# Side-chain swaps in a minibinder against an ORF6C domain-containing protein

The site addressed here combines exposed hydrophobic side chains with numerous lysines and arginines on a largely helical surface. A binder must cover the nonpolar groups without stranding the neighbouring charges away from water or a partner. The target is an ORF6C domain-containing protein from Bacillaceae, possibly a single domain of it, and the binder has 93 residues.

Target sequence: MSMMLSKGEQTRLRIGVSRRVFQFTKDKKEAARLFENLFHDIKEHFGVTSYKEVDRRYLLSAIRFIENWVPKKAS

Starting binder: QLFFSGKKLSEEELAEEILIAASLGPEAGKLLKENPDVLKKVVKKIMELRETKSLEEVAEAVVDIFEENGVKENDEEPSFFTYLMHIIENSLQ

Backbone model:
């Protein structure tokens, strides 16, 4: 059955985003901007309006997407 | 790179870091500023669970405290809860 992420799976995905972004910066403002960019890219890639709506079957794909993500611009 | 050991934040350091992160979340910021007891509960939960629980388990318990107090993670501004994961991870040994 197609099902949205559980709370635990949502937490796991948020942890992944946190870990990835902090590989690129330690600055709070920059991190917040990168969080927003990465969550946007997840939603666009998986065709959802919220990261919580990613189908549970794609959890590992979402984690891998996060782990391979890079910021789009050189700032 | 951090790996061998993470930072173990004191109660005061955790509270300060969480308040700093709360500036990224207007609802969480308001809750914590208006309800110091909630902030203390969050910090004590982290300190209690970090000795025996995984990052995911501690994070879930903390999110539950916010939700019990009317603050849910929303998709408009996920930055606070995502930054919070970083704080929690740094607080583990």
């Amino acid at each position: 059955m197609s099902m949205m992420l559980s709370k635990g799976e949502q937490t796991r995905l948020r942890i992944g985003v946190s870990r990835r972004v902090f590989q690129f910066t330690k600055d709070k403002k920059e991190a917040a901007r990168l969080f927003e960019n990465l969550f946007h890219d997840i939603k666009e890639h998986f065709g959802v309006t919220s990261y919580k709506e990613v189908d549970r079957r794609y959890l590992l794909s979402a984690i891998r997407f996060i782990e391979n993500w890079v910021p789009k611009k050189a700032s | 790179q951090l790996f061998f050991s993470g930072k173990k934040l004191s109660e005061e350091e955790l509270a300060e870091e969480i308040l700093i992160a709360a500036s990224l979340g207007p609802e969480a910021g308001k809750l914590l500023k208006e309800n110091p007891d909630v902030l203390k509960k969050v910090v004590k939960k982290i300190m209690e669970l970090r000795e025996t629980k995984s990052l995911e388990e501690v994070a879930e318990a903390v999110v539950d405290i916010f939700e019990e107090n009317g603050v849910k993670e929303n998709d408009e501004e996920p930055s606070f809860f995502t930054y919070l994961m970083h704080i929690i991870e740094n607080s583990l040994q």

All structures and outcomes come from computational modelling and interface scoring, with no experimental measurement. At each step, a script applies two swaps to the running best, initially the starting binder. Swaps and numbered helices always refer to the binder.

## The polar edges of the site

Step 1 combines p.Glu67Leu in helix 4 with p.Phe81Ile in helix 5 and is far inferior to the running best by the score. Binder Glu67 forms a salt bridge with target Lys7, whereas leucine finds no lasting partner. Ile81 still lies against target Arg14, but binder Glu73 loses its backbone hydrogen bond to target Lys52. The missing polar links plausibly explain the decline.

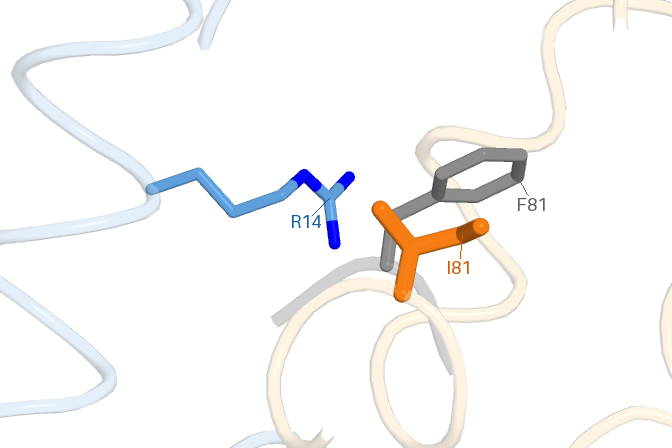
The p.Phe81Ile swap beside target Arg14, with the old side chain gray, the new one orange and the target residue blue. Only one of the repeated predictions is pictured each time, with dashes for its possible hydrogen bonds; the discussion ignores those that don't recur across predictions.

In step 2, p.Glu60Gln in helix 4 and p.Glu77Leu in helix 5 give an inferior design. Binder position 60 trades packing against target Thr11 for a hydrogen bond to it and contact with target Lys7. Position 77 has no persistent target contact in either form, so the contacts leave the result unexplained.

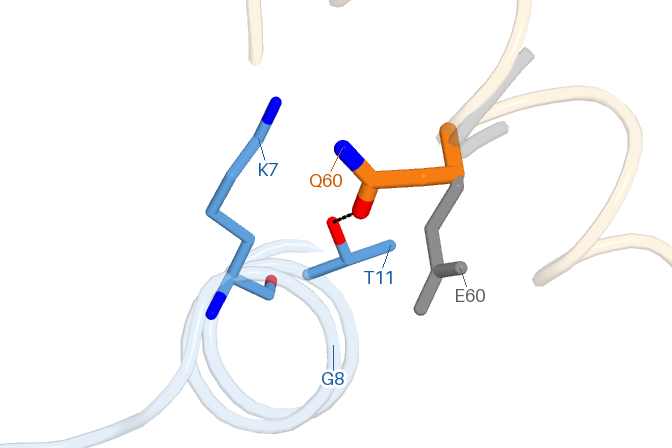
The p.Glu60Gln swap with target Lys7, Gly8 and Thr11.

Step 3, p.Leu24Glu in helix 1 with p.Val63Ala in helix 4, is markedly inferior. Binder Leu24 rests against target Lys28 and Ala32, while glutamate keeps only the alanine contact. Leucine may suit the hydrocarbon stem of that lysine better. Position 63 makes no stable target contact, though shrinking it could affect the binder's own packing. New polar links to target Gly8 and Lys52 do not compensate.

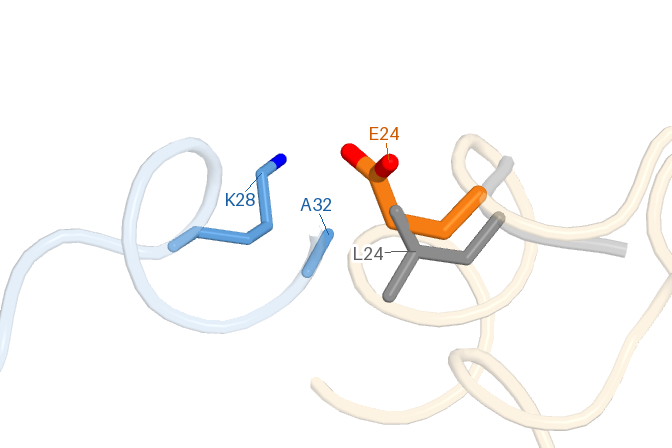
The p.Leu24Glu swap with target Lys28 and Ala32.

With p.Leu55Val in helix 4 and p.Asp75Tyr in helix 5, step 4 is inferior by the score. Valine preserves the contact with target Ile15. Binder Asp75 touches and hydrogen-bonds to Ser50 in a target loop, whereas the bulkier tyrosine meets target Lys43 instead. Either the lost bond or the shorter side chain at position 55 could be responsible.

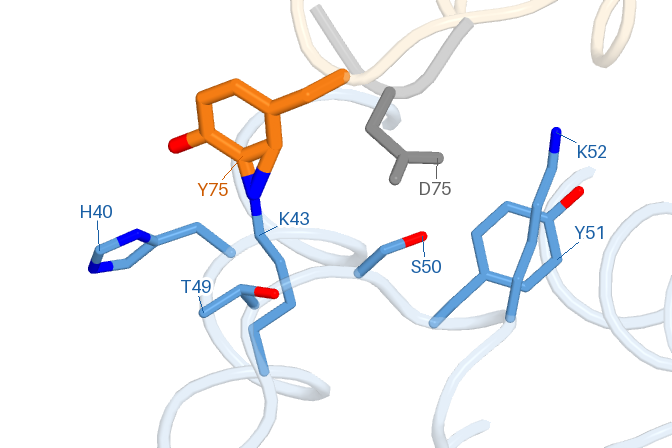
The p.Asp75Tyr swap among target residues including Lys43, Ser50 and Tyr51.

## The aromatic patch and its flanks

Step 5 makes p.Tyr83Phe and p.His86Tyr, both in helix 5, and proves far inferior. Phe83 retains the tyrosine's contacts with target Phe22, Lys28 and Phe35. Tyr86 stays against target Phe22 but lacks the backbone hydrogen bond to target Ser18. Binder Ser23 and Leu24 also release target Lys28, suggesting that even conservative changes here can unsettle neighbouring contacts.

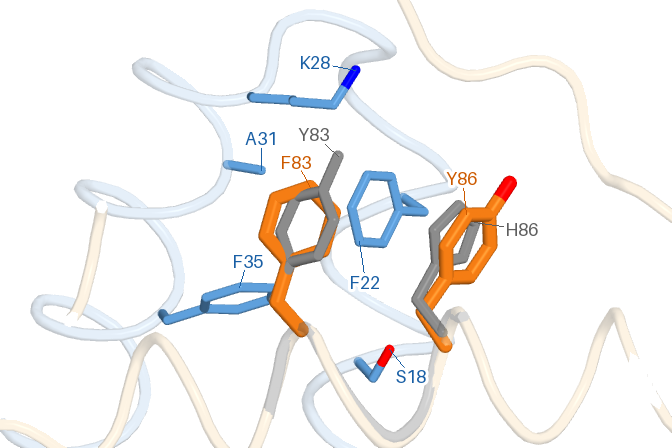
The p.Tyr83Phe and p.His86Tyr swaps with target Ser18, Phe22, Lys28 and Phe35.

The pair in step 6, p.Glu60Leu and p.Thr82Tyr, is inferior by a wide margin. Binder Thr82, in helix 5, nestles among target Val17, Ser18, Phe35 and Phe39. Tyrosine keeps the backbone hydrogen bond to Ser18 but packs against target Arg14 in place of that serine. Binder positions 23, 24 and 78 lose contacts, as though the ring were too large. Position 60 also shifts from target Thr11 to Lys7.

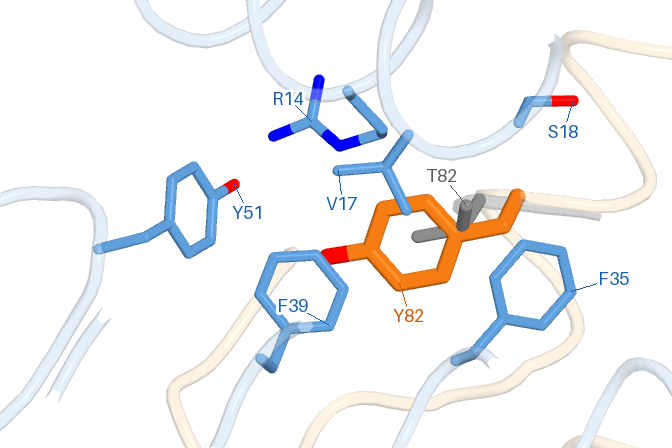
The p.Thr82Tyr swap with target Arg14, Val17, Ser18, Phe35 and Phe39.

Step 7 introduces p.Leu24Val and p.Asp64Ala, and the result is far inferior. The shorter valine no longer reaches target Lys28 or Ala32, and alanine removes a salt bridge from helix 4 to target Lys7. Binder Ser23 also loses its hydrogen bond to target Lys28. Both swaps remove contacts, so neither can be singled out.

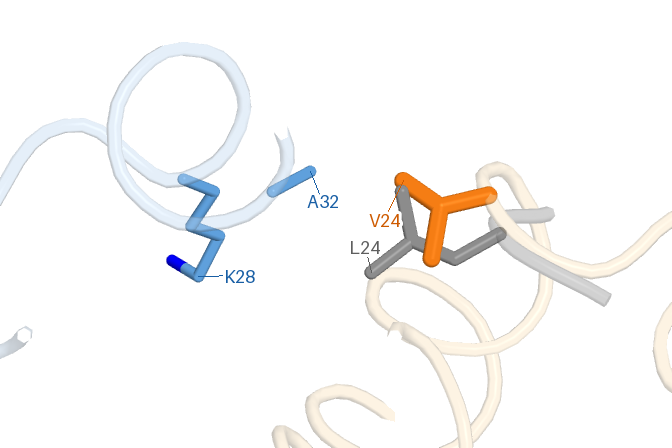
The p.Leu24Val swap with target Lys28 and Ala32.

Step 8 reverses two charges in helix 4, through p.Glu56Lys and p.Glu60Lys, and is greatly inferior by the score. Binder position 56 moves from target Ile15 to Gly8, and Lys60 only grazes target Thr11. Contacts from binder Ser23 and Asp75 are also lost. Repulsion is a reasonable inference, since this stretch of the target carries Lys7, Arg12 and Arg14.

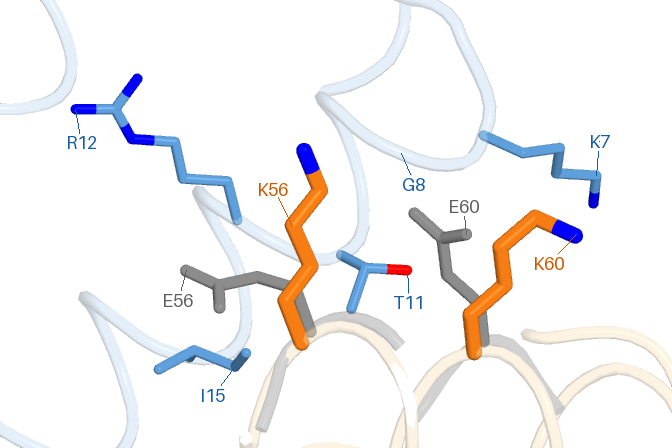
The p.Glu56Lys and p.Glu60Lys swaps with target Lys7, Gly8, Thr11, Arg12 and Ile15.

In step 9, the helix 5 swaps p.Tyr83Ile and p.Glu89Ser are together far inferior. Isoleucine keeps target Lys28 and Phe35 but misses Phe22, which the aromatic ring reaches. Serine gives up both the packing and the salt bridge with target Arg19, and several helix 1 contacts lapse. New salt bridges from binder Glu17 and Glu73 to target Lys28 and Lys52, respectively, appear insufficient to offset this.

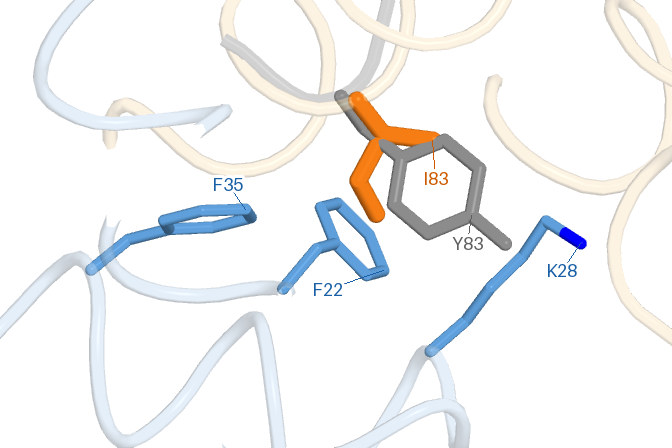
The p.Tyr83Ile swap with target Phe22, Lys28 and Phe35.

## The surface around target Thr11 and Ile15

Step 10 pairs p.Leu24Asn with p.Leu55Phe and is markedly inferior. The original leucines cover target Lys28 and Ala32 from helix 1 and target Ile15 from helix 4. The variant cannot be placed reliably on the target, so its contacts are unknown. Added polarity at one position and added bulk at the other are both possible causes.

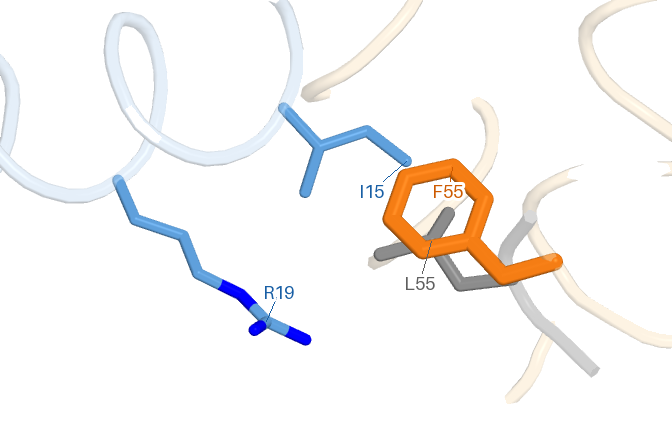
The p.Leu55Phe swap with target Ile15 and Arg19.

For step 11, p.Ala59Leu and p.Phe81Asp yield a far inferior design, leaving the starting binder as the running best. Binder Ala59, in helix 4, lightly brushes target Thr11, and binder Phe81 lies against target Arg14. The variant's modelled placement is too uncertain to interpret, so crowding by leucine or loss of nonpolar surface remains conjecture.

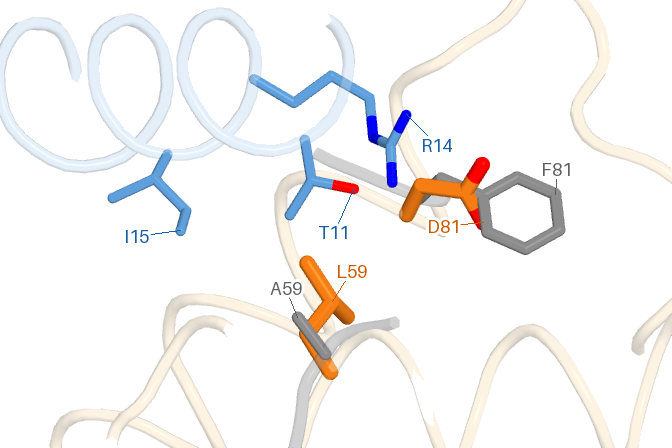
The p.Ala59Leu and p.Phe81Asp swaps with target Thr11, Arg14 and Ile15.

## Helices 4 and 5 opposite target Thr11 and Phe39

Step 12 combines p.Glu60Gln with p.Pro78Met and is far superior by the score. In helix 5, Pro78 touches only target Phe39, whereas the longer, flexible methionine spans Phe39 and Tyr51. Gln60 merely skims target Lys7, Gly8 and Thr11. Binder Asp75 loses its hold on target Ser50, and binder Ile20 its packing against target Lys28. Broader coverage of the aromatic rings is the likelier explanation, although methionine is not tested alone. Both swaps enter the running best.

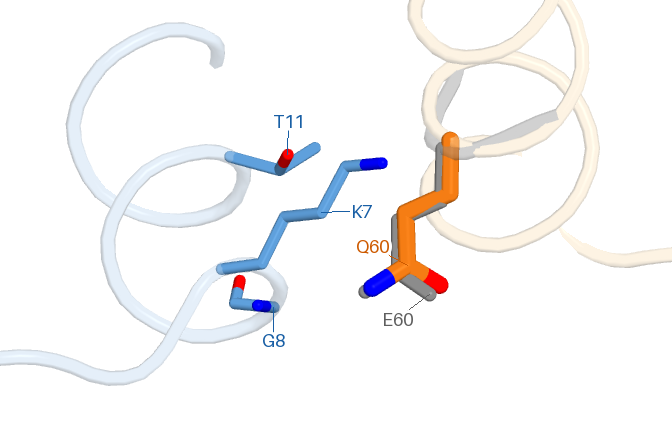
The p.Glu60Gln swap beside target Lys7, Gly8 and Thr11.

Adding p.Met78Arg and p.Ser79Asn in step 13 gives a superior design. Arginine's long side chain maintains contact with target Phe39 and Tyr51, despite bringing a positive charge near target Lys52. Binder Ser79 scarcely reaches target Ala32, Phe35 and Glu36, while asparagine packs against them and hydrogen-bonds to Glu36. Elsewhere, binder Glu56 gains contact with target Ile15, while binder Leu24 and Thr82 lose target Ala32 and Arg14, respectively. Either swap may supply the gain, and both are carried forward.

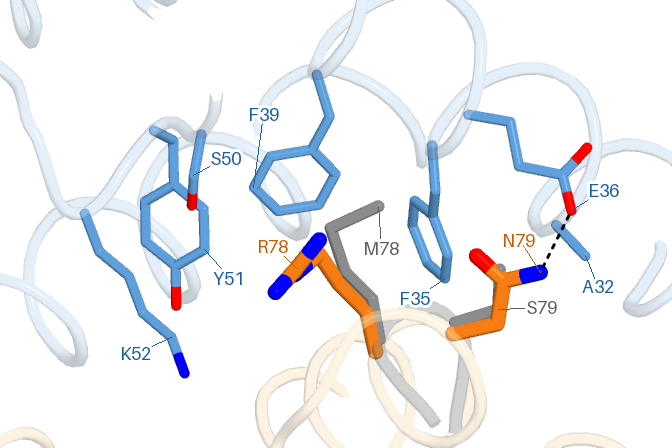
The p.Met78Arg and p.Ser79Asn swaps with target Phe35, Glu36, Phe39, Tyr51 and Lys52.

Step 14, p.Gln60Glu with p.Arg78His, is far inferior to this new running best. Histidine retains target Phe39 and gains a backbone hydrogen bond with target Arg14, but no longer touches target Tyr51. Glu60 replaces the hydrogen bond that Gln60 now makes to target Thr11 with simple packing, and binder Glu56 loses a salt bridge to target Arg12. Reduced reach at position 78 may contribute.

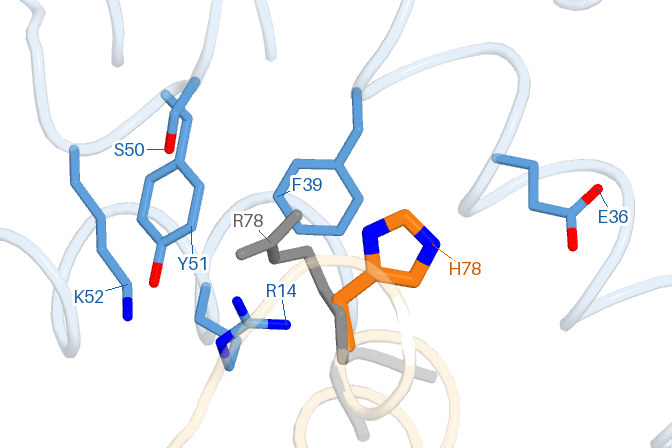
The p.Arg78His swap with target Arg14, Phe39, Tyr51 and Lys52.

In step 15, p.Ile20Tyr and p.Gln60Glu leave the score essentially unchanged and are not retained. Tyr20, in helix 1, keeps the backbone hydrogen bond to target Lys28 and adds packing against it. Glu60 again touches target Thr11 without a hydrogen bond. Unless the two effects cancel, glutamate is tolerated here, which points toward histidine as the liability in step 14.

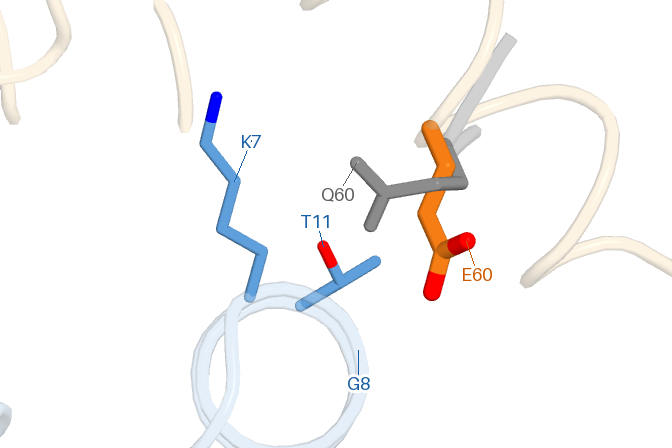
The p.Gln60Glu swap with target Lys7, Gly8 and Thr11.

## The face spanning target Ser18 to Phe39

Step 16 applies p.Gln60Asp and p.Asn79Ile and is about level with the running best, which stands. Aspartate preserves the hydrogen bond to target Thr11 and also packs against it. Isoleucine covers target Ala32, Phe35 and Glu36 without asparagine's hydrogen bond, and binder Thr82 loses its backbone bond to target Ser18. Filling space at position 79 may matter more than bonding to Glu36.

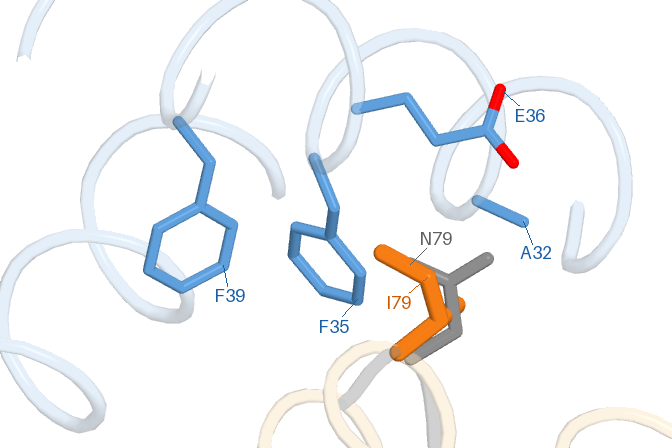
The p.Asn79Ile swap with target Ala32, Phe35, Glu36 and Phe39.

With p.Ile20Gln and p.Asn79Tyr, step 17 is roughly equivalent by the score, and neither swap is kept. The backbone hydrogen bond from position 20 to target Lys28 survives another change of side chain. Tyr79 contacts target Phe35 and Glu36 but gives up Ala32 and the hydrogen bond. Both binder positions appear permissive.

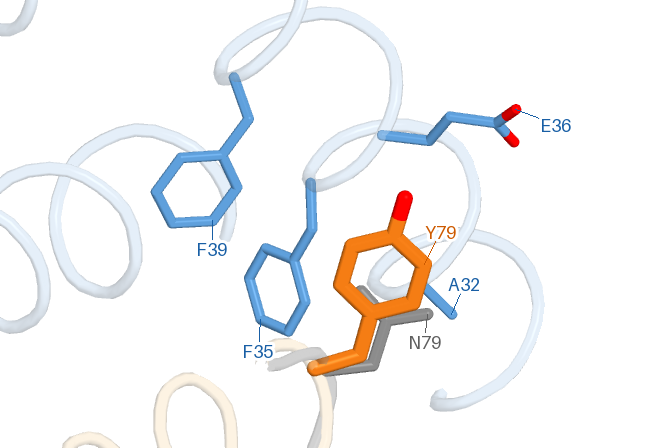
The p.Asn79Tyr swap with target Ala32, Phe35, Glu36 and Phe39.

Step 18 brings p.Thr82Leu and p.Glu89Trp and is inferior by a large margin. Like tyrosine earlier, Leu82 packs against target Arg14 instead of Ser18 while keeping the backbone hydrogen bond. Tryptophan touches target Arg19 but cannot form the salt bridge. Binder Ser23 and Arg78 disengage from target Lys28 and Tyr51, respectively. Excess bulk and a lost charge pair could each contribute.

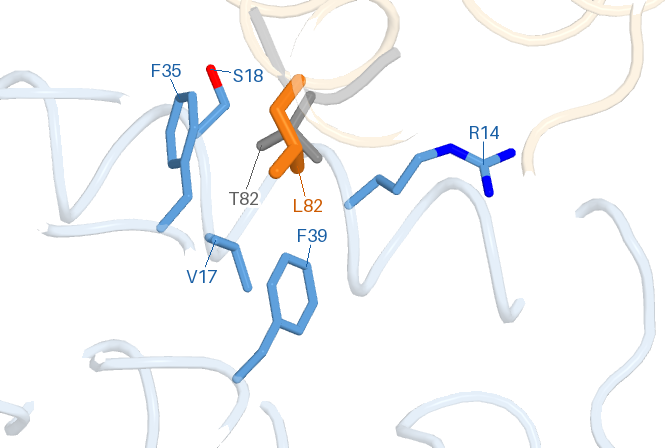
The p.Thr82Leu swap with target Arg14, Val17, Ser18, Phe35 and Phe39.

In step 19, p.Arg78Gln with p.His86Phe is inferior by the score. Glutamine removes the positive charge near target Lys52 and keeps Phe39, but loses Tyr51. Phe86 preserves both the backbone hydrogen bond to target Ser18 and the packing against target Phe22. The result is consistent with the Tyr51 contact being worth more than relief of the repulsion.

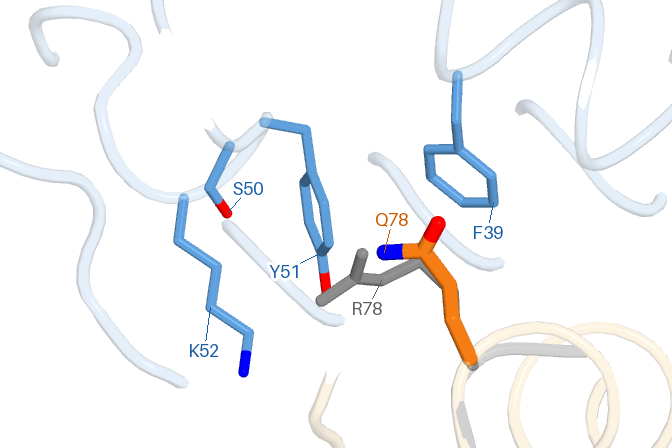
The p.Arg78Gln swap with target Phe39, Ser50, Tyr51 and Lys52.

## The interface as a whole

The best design is that of step 13, which differs from the start by p.Glu60Gln, p.Pro78Arg and p.Ser79Asn. It is far superior to the start by the score, and its interface is predicted with confidence.

Final binder: QLFFSGKKLSEEELAEEILIAASLGPEAGKLLKENPDVLKKVVKKIMELRETKSLEEVAQAVVDIFEENGVKENDEERNFFTYLMHIIENSLQ

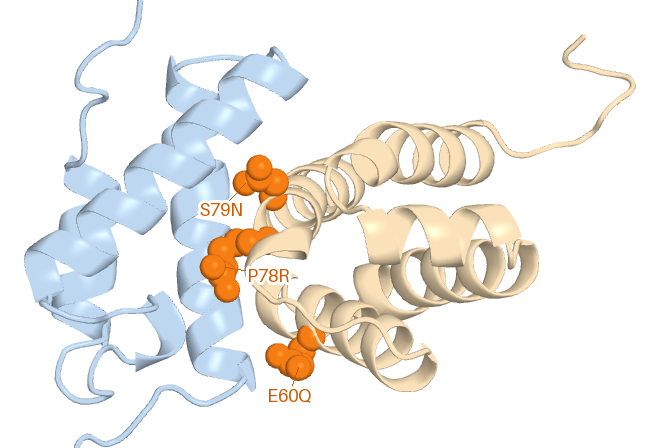
The final complex, with the target pale blue, the binder pale orange and side chains that differ from the start as orange spheres.

The predictions favor an interface carried by binder helix 5, although paired swaps make each positional preference an inference. Position 78 is best served by a long side chain, methionine or arginine, that reaches both target Phe39 and Tyr51. Position 79 accepts asparagine, isoleucine or tyrosine against target Phe35 and Glu36. The favored designs keep a compact Thr82, along with Phe81, Tyr83 and His86. Binder Met85, against target Arg14 and Ile15, and loop residue Glu73, bridging target Arg14 and Lys52, also take part but are never varied.

Around this core, the predictions favor acidic partners for the target's basic residues: binder Asp64 and Glu67 for Lys7, Glu56 for Arg12, and Glu89 for Arg19. They also favor binder Ser23 and Leu24 at target Lys28, and binder Leu55 at target Ile15. Position 20 appears tolerant, and position 60 accepts glutamine, glutamate or aspartate. The changes to avoid are lysines at positions 56 and 60, removal of the salt-bridging acids, replacement of Leu24 by shorter or polar residues, extra bulk at position 82, and side chains at position 78 that fall short of target Tyr51.